# Designing a minibinder against DNA polymerase III subunit beta

The target was the beta subunit of DNA polymerase III from Pontiella desulfatans, a member of the bacterial sliding clamp family. Its site combined helical surfaces with loops and short stretches of strand.

Target sequence: MNSMIELNNNKHTKPDFTGLKSVLACTSKDPTRHVLSKVLIETDGDDGITITATDGRRMRSDRFNLEAEPGLYDIKVNSAKAIFLTRCQEELTFPSYRQVIPNHTDDAAYTLNGNGKQFVLRACAGLGCWVDPKLVQLGDDEAVTLHIQKIDPKRSPVLVTNETTTLVVMPMMLDHYWIQQLEAIQQERMLQAMKEKEERIAA

Starting binder, 83 residues: KKYYYYYEFDYDELDEEGKKELKEYREKMLEELKEIVKEDVDIETMMEKIVKLLRELYRFLLKLHGLDPDLQDWFTKTFYISD

Here is the predicted structure of the unmutated complex.
């Protein structure tokens, strides 16, 4: 069992390196939330691990085919060329993040497939769920499934998944007045886009 | 166990001056929002501007309710579901 992870960026490691960089980007930089500056490594069956980070407003957990002792890890190196994680010696408790992951049944959520951050942002806005783009830690080409709860989608966590990744993003809680204004503006933009398309066809 | 992540403001607790300030602020922000959506930019850029505007609203609401307007970690505190 390794008490460290060292991952260098090269053509053979690129997918794992990119994934791990994305997880590490979800740690908190708030010094008053010391445990959130770290990442949690857990076993994933007999043949892998998950590595999880959160800043309290979004959480990302990815599967890796790597070996490491489960526990809380410090980030010693996080550069364009290398990542180095070492087991944390402090007695700290990582948040019970699994309880914030929505439990979607087929009928409880809208489910949409697409690629990357732009897809997620467009789909969320289309359903009236406003998320901060900076929290959507997702690459442009990552194939994902977006899950948005049908009951109160404006206030529910957004879930983004694929075979290796679980990303949860908290929506902004807007009062009813602002939700109505944003919806009206979205409708106006859709109507204008349809009008311009009709004018091009007629010409 | 609780994982609800946001503070909900009680607007009925505002006095008449506070209600007037809220109304004026909402009108100002609606005009700014309209200008943002007219821009010919990609959706991420437009949403970043909308989010910035809405964070100014959040700071205003915190101040109006006598709370620290720099409480930017409010959402992260409500994210913890167990101590």
């Amino acid at each position: 069992m390794n008490s460290m992870i060292e991952l260098n960026n090269n053509k053979h490691t690129k997918p794992d390196f990119t994934g791990l960089k994305s997880v590490l980007a979800c740690t908190s930089k708030d010094p008053t939330r010391h445990v959130l500056s770290k990442v949690l490594i857990e076993t994933d069956g007999d043949d892998g691990i998950t590595i999880t980070a959160t800043d309290g407003r979004r959480m990302r957990s990815d599967r890796f085919n790597l070996e490491a002792e489960p526990g809380l890890y410090d980030i010693k190196v996080n550069s364009a060329k290398a990542i180095f994680l070492t087991r944390c010696q402090e007695e700290l408790t990582f948040p019970s993040y699994r309880q914030v992951i929505p439990n979607h049944t087929d009928d409880a959520a809208y489910t949409l497939n697409g690629n990357g951050k732009q897809f997620v942002l467009r789909a969320c806005a289309g359903l009236g769920c406003w998320v901060d783009p900076k929290l959507v830690q997702l690459g442009d080409d990552e194939a994902v499934t977006l899950h948005i709860q049908k009951i109160d989608p404006k206030r529910s966590p957004v879930l983004v998944t694929n075979e290796t990744t679980t990303l949860v993003v908290m929506p902004m809680m807007l009062d009813h007045y602002w939700i109505q204004q944003l919806e009206a503006i979205q409708q106006e933009r859709m109507l204008q886009a349809m009008k311009e398309k009709e004018e091009r066809i007629a010409a | 166990k609780k994982y609800y992540y946001y503070y909900e403001f009680d607007y009925d607790e505002l006095d008449e001056e506070g209600k007037k300030e809220l109304k004026e602020y909402r009108e100002k922000m609606l005009e700014e929002l309209k200008e943002i959506v007219k821009e010919d930019v990609d959706i991420e850029t437009m949403m970043e501007k909308i989010v910035k505007l809405l964070r100014e609203l959040y700071r205003f609401l915190l101040k109006l309710h006598g709370l620290d307007p720099d409480l930017q970690d409010w959402f992260t505190k409500t994210f913890y579901i167990s101590d």

The binder presented two helices flanked by loops. Each trial altered the parent sequence, meaning the best design up to that point. Every structure and binding outcome described here was computed, not measured.

## The first helix and the C-terminal loop

The first trial combined L to I at position 33 with T to S at position 78, and predicted binding appeared greatly enhanced. I33 kept leucine's contacts with target L182 and I185 and added W178, suggesting that the branched side chain fitted this hydrophobic patch better. S78 only grazed target G56. Neither replacement was tested alone, and both were carried forward.

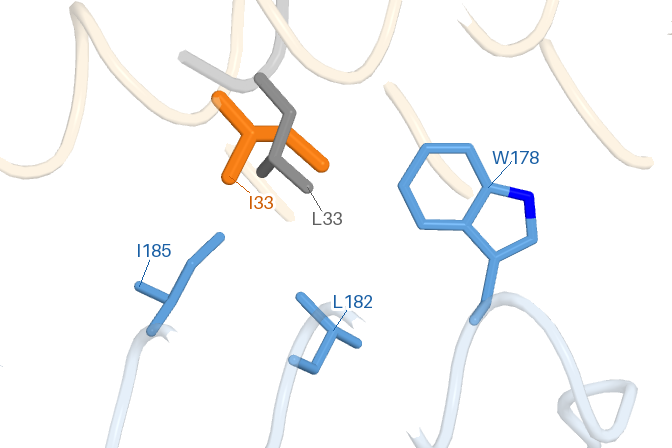
L to I at position 33 beside target W178, L182 and I185, with the old side chain gray, the new one orange and target residues blue. Dashes in these pictures mark polar contacts in a single prediction; the description keeps to bonds found in a majority of the models.

Edited by F to S at position 75, the binder was predicted to bind more strongly. Serine gave up the ring's packing on target M172 and L174 but preserved the backbone hydrogen bond to M173. Binder Y58 and T76 gained contacts nearby, so removing bulk may have let the loop settle. S75 was kept.

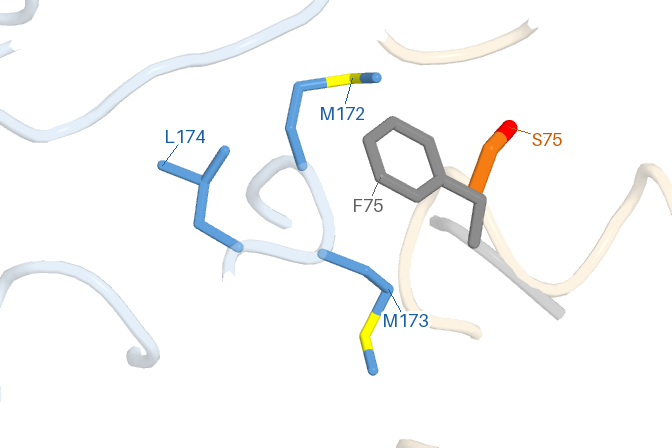
F to S at position 75, with target M172, M173 and L174.

After Y to F at position 4, E to K at 56, T to N at 76 and K to A at 77, the complex was expected to form more readily. F4 moved from target P157 and M170 to R33, G56 and R57. N76 took over hydrogen bonding to the target M173 backbone from S75, A77 traded lysine's broader contacts for target M172, and position 56 stayed off the interface. Binder D73 gained a salt bridge to target R33. All four replacements entered the parent sequence, their separate contributions unresolved.

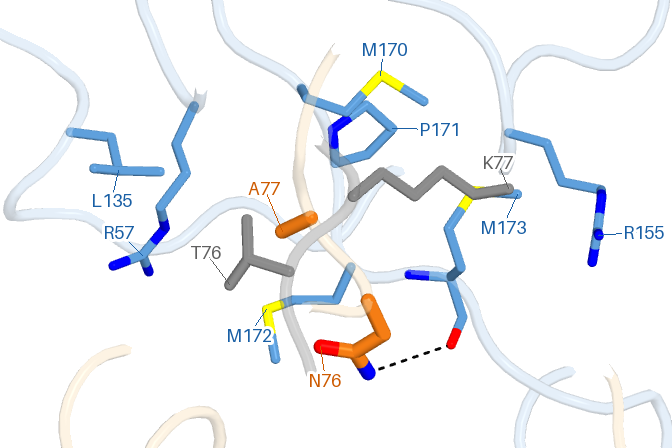
K to A at position 77 and T to N at position 76, with target R57, M170, P171, M172 and M173.

## The second helix and the flanking loops

With L to K at position 61, predicted affinity decreased sharply. Leucine had made no steady target contact. Lysine formed a salt bridge with target D175, but binder Y11 lost its hold on that residue. The new charge may have disturbed local packing within the binder.

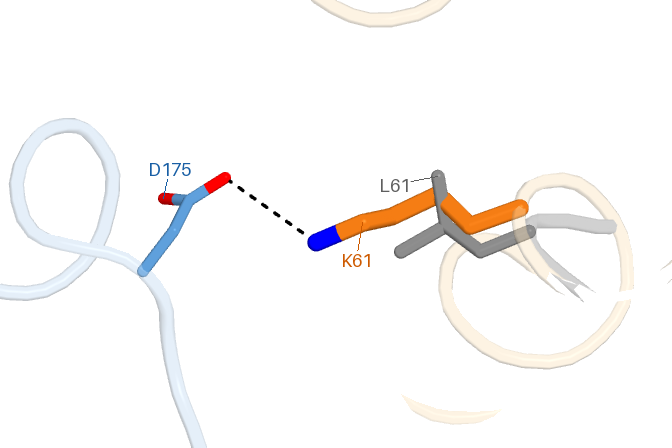
L to K at position 61, with target D175.

Relative to the parent sequence, a variant with E to T at position 44, R to K at 55, D to I at 73 and F to P at 79 was predicted to bind far worse. K55 maintained the salt bridge to target D132, but T44 and I73 lost theirs to target K117 and R33. Proline, which has no amide hydrogen, dropped the backbone bond to target G56. Any of these losses could have contributed.

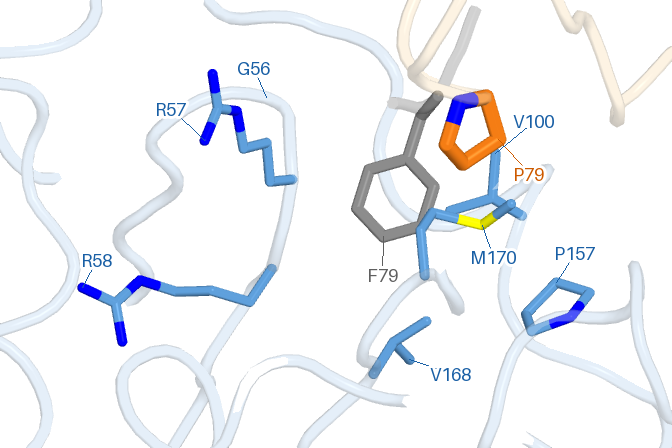
F to P at position 79, with target G56, R57, V100 and M170.

In the presence of F to Y at position 4, M to I at 29, V to S at 37 and A to P at 77, modelled binding appeared greatly diminished. Y4 returned to target P157 and M170, and S37 left target I185 for R189. I29 and P77 kept their predecessors' partners. Lost hydrophobic packing at 37 was one plausible cause.

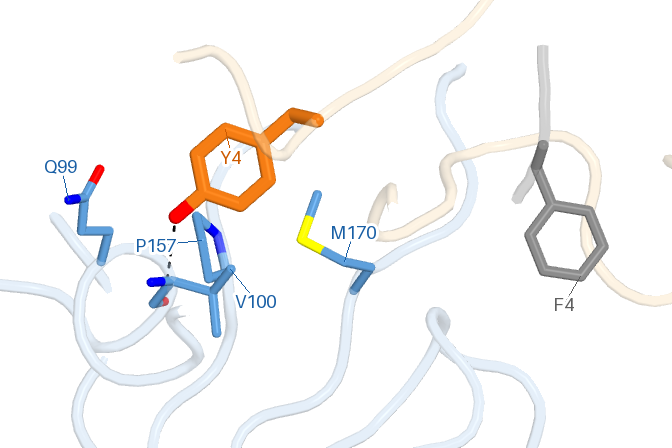
F to Y at position 4, the old binder laid onto the new pose, with target P157 and M170.

## The helical patch and the chain ends

Edited by L to A at position 30 and D to E at 73, the binder was predicted to bind much less strongly. L30 had rested against target W178 and Q181, while D73 had paired with target R33. The variant could not be placed reliably, so its contacts were unknown.

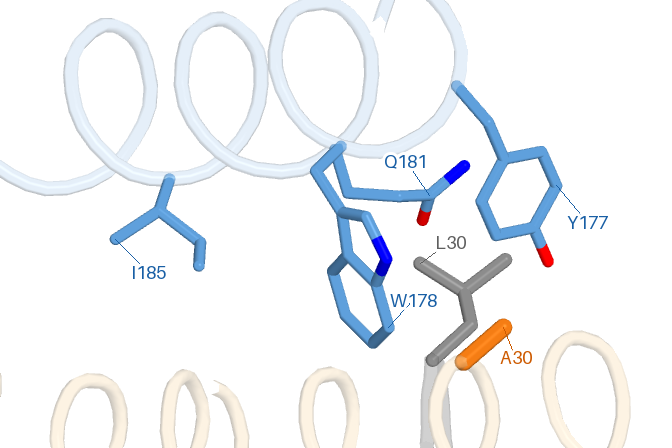
L to A at position 30, with target W178 and Q181.

After D to N at position 83, the complex was expected to form less readily. The terminal residue lost its backbone hydrogen bond to target S96 and only brushed it. Since that bond used the main chain, removing the charge presumably acted indirectly, by shifting the tail.

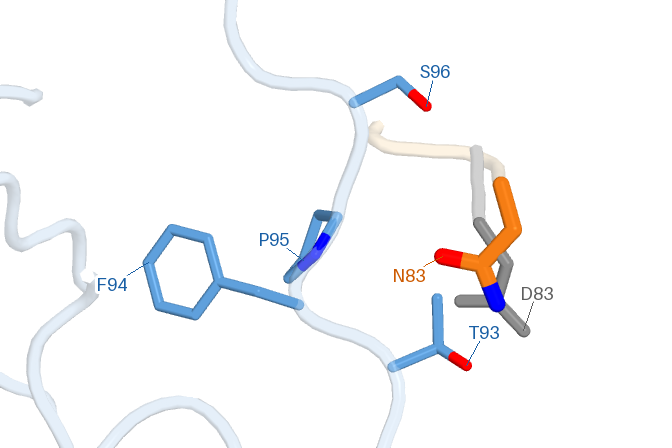
D to N at position 83, with target P95 and S96.

For the variant with Y to L at position 6, Y to K at 11, Y to K at 80 and D to E at 83, predicted affinity fell steeply. L6 scarcely reached target M173, K11 let go of target D175, and E83 lost target S96. Position 80 remained marginal. The damage seemed spread across both ends of the binder.

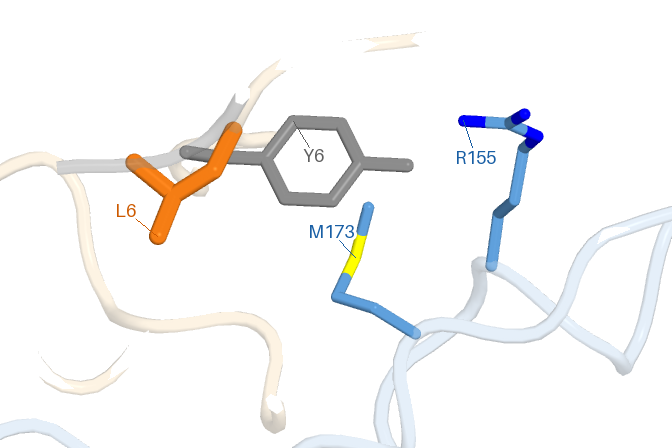
Y to L at position 6, with target R155 and M173.

Relative to the parent sequence, L to D at position 30 was predicted to bind far worse. Aspartate still touched target W178 but no longer Q181. A short, charged side chain probably suited this greasy surface poorly, and aspartate also tends to weaken helices.

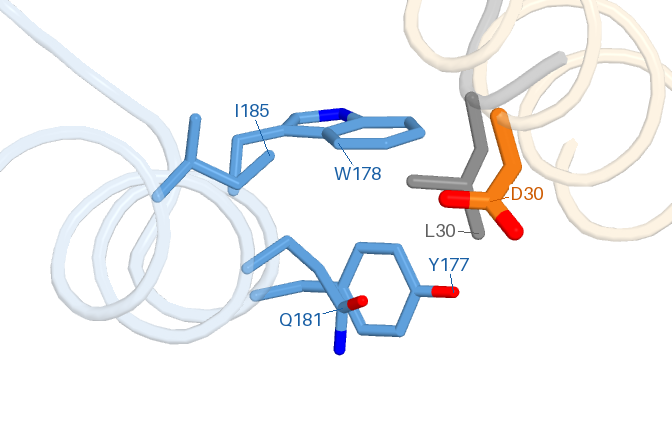
L to D at position 30, with target W178 and Q181.

In the presence of F to L at position 4, M to Q at 29, M to E at 46 and L to F at 57, computed binding appeared much diminished. L4 had no lasting contact. Q29 and F57 still met target W178, but binder R26 and L30 lost it. A new salt bridge from E46 to target R189 apparently could not offset the lost packing.

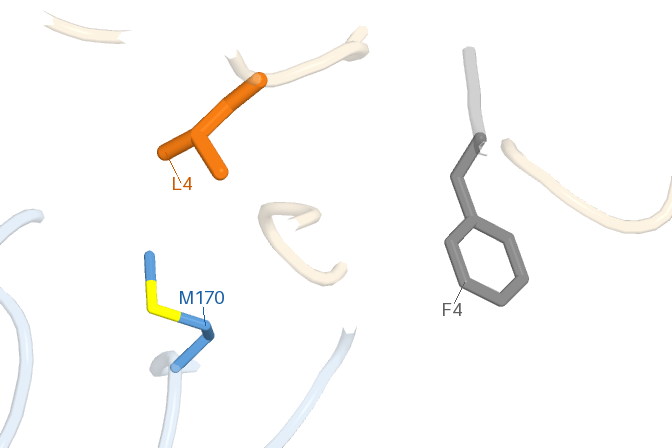
F to L at position 4, the old binder laid onto the new pose, with target M170.

## The loop contacts and the helical faces

Edited by M to Q at position 47, D to N at 70, N to I at 76 and D to N at 83, the binder was predicted to bind less strongly. Q47 kept target W130 and P133 but lost L121, A125 and V131. I76 exchanged hydrogen bonds to target M173 for broader packing, and N70 stayed clear of the target. N83, already unfavorable alone, again lost its bond to target S96, which obscured the others' effects.

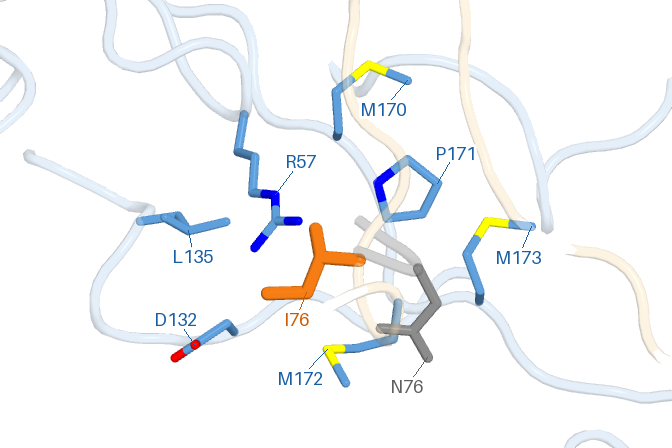
N to I at position 76, with target R57, M170, M172 and M173.

After F to K at position 4 and R to N at 26, the complex was expected to form less readily. K4 left the surface around target R33 and R57, perhaps repelled by their charge. N26 gained a hydrogen bond to target W178 but gave up arginine's salt bridge to D175.

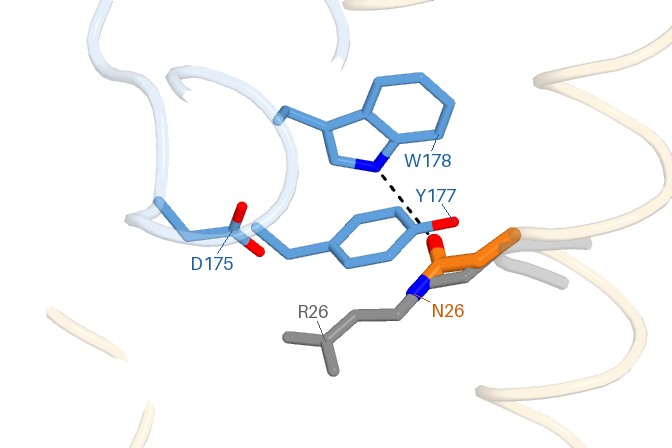
R to N at position 26, with target D175, Y177 and W178.

With I to A at position 33, E to Y at 44, F to M at 79 and S to T at 82, predicted affinity decreased sharply, and no dependable binding arrangement emerged. The original residues had held the target's W178 patch, K117, G56 and S96, respectively, so several regions were disturbed together.

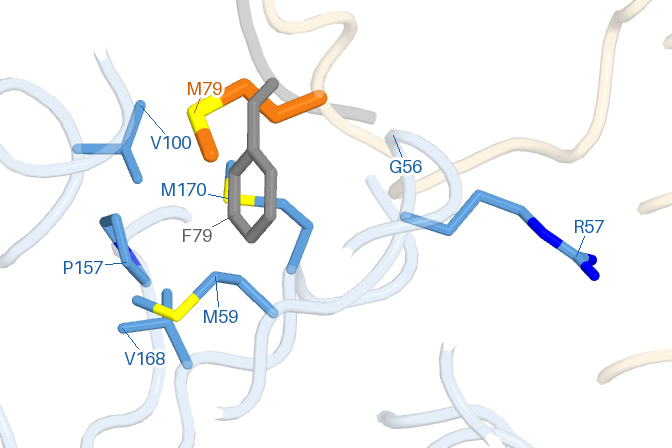
F to M at position 79, with target G56, R57, V100 and M170.

Relative to the parent sequence, V to Y at position 37 with E to M at 44 was predicted to bind far worse. Y37 kept target I185 and added Q186 and R189, whereas M44 lost the salt bridge to target K117 and the hydrogen bond to Q118. That polar pairing may have mattered more, although tyrosine's bulk could not be excluded.

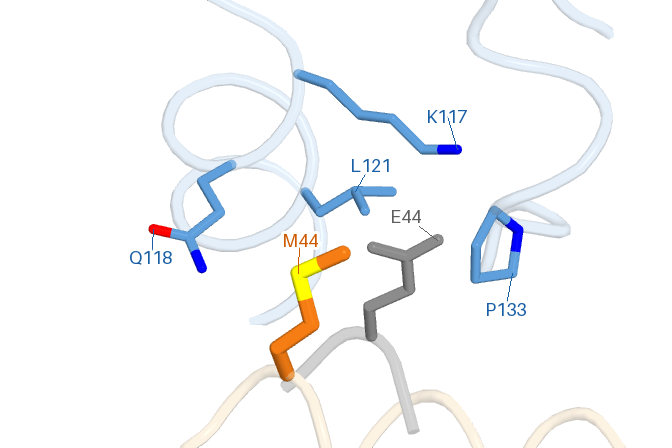
E to M at position 44, with target K117, Q118 and L121.

In the presence of Y to F at position 11, L to N at 57, F to A at 79 and S to L at 82, predicted binding appeared essentially unaffected. F11 still packed on target D175, and N57 hydrogen bonded to target W178. A79 retained only target M170, while L82 disengaged. The contacts did not explain this tolerance, and the parent sequence was retained.

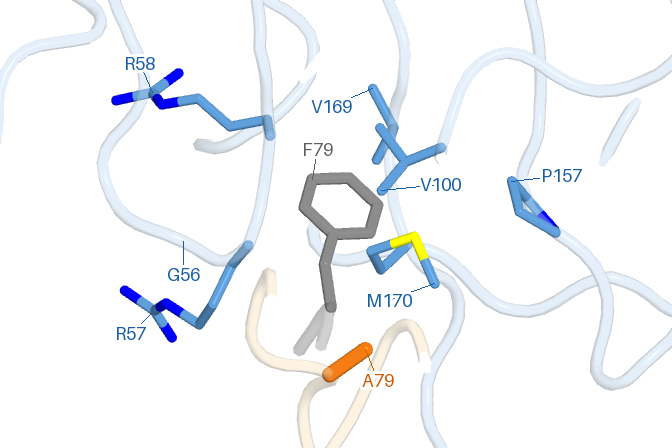
F to A at position 79, with target G56, V100 and M170.

Edited by L to P at position 30 and D to N at 83, the binder was predicted to bind much less strongly, with no trustworthy placement. Beyond the known cost of N83, proline probably distorted the first helix where leucine had met target W178 and Q181.

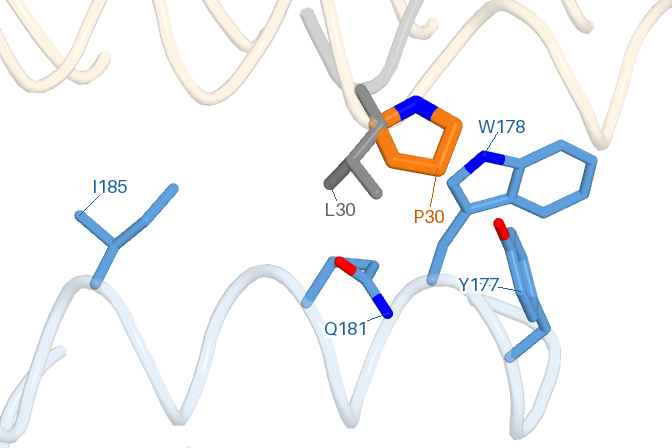
L to P at position 30, with target W178 and Q181.

After V to P at position 51, the complex was expected to form far less readily, and its geometry was uncertain. Valine had packed against target D132 and M172. Proline likely disrupted the second helix in the middle of its binding face.

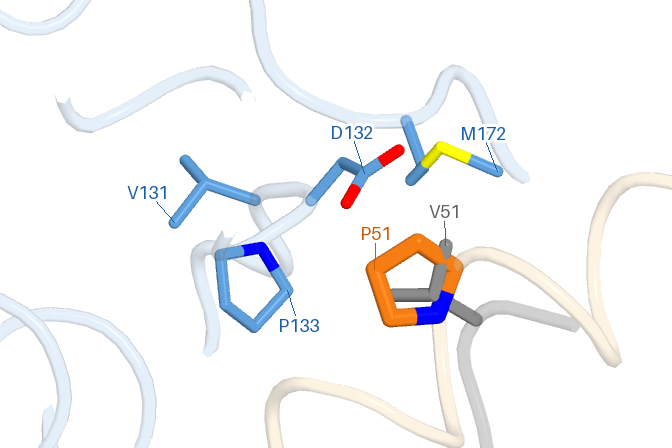
V to P at position 51, the variant laid onto the earlier design's pose, with target D132 and M172.

## The interface as a whole

The best design came from the third trial, carrying F4, I33, K56, S75, N76, A77 and S78. It was predicted to bind far better than the start, with a confidently modelled interface.

Final sequence: KKYFYYYEFDYDELDEEGKKELKEYREKMLEEIKEIVKEDVDIETMMEKIVKLLRKLYRFLLKLHGLDPDLQDWSNASFYISD

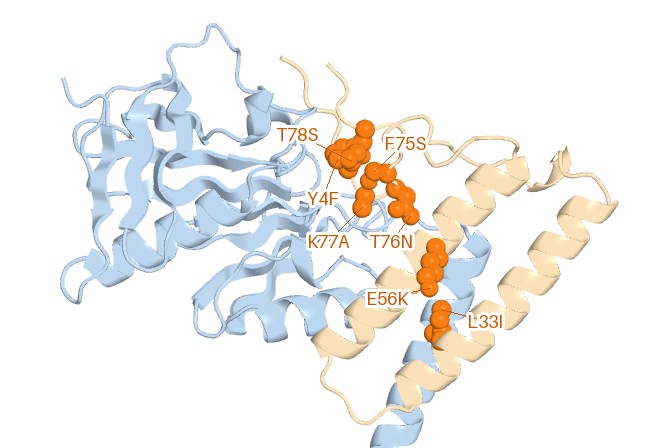
The final complex, with the target pale blue, the binder pale orange and side chains that differ from the start as orange spheres.

The predictions favored hydrophobic side chains, notably binder L30 and I33, against the target's W178 helix. On the second helix, they favored M47 near target W130 and V51 beside target M172. Charge appeared useful where it had a partner, with binder E44 facing target K117, R26 facing D175 and D73 facing R33, although these positions were only changed alongside others.

In the loops, the preferred combination was phenylalanine at 4, a small residue at 75, asparagine at 76 bonding to the target M173 backbone, and aspartate at 83. Positions 11, 57, 79 and 82 tolerated one joint change. The predictions argued against proline within the helices, aspartate at 30 and lysine at 61, and a new salt bridge did not by itself signal a better design.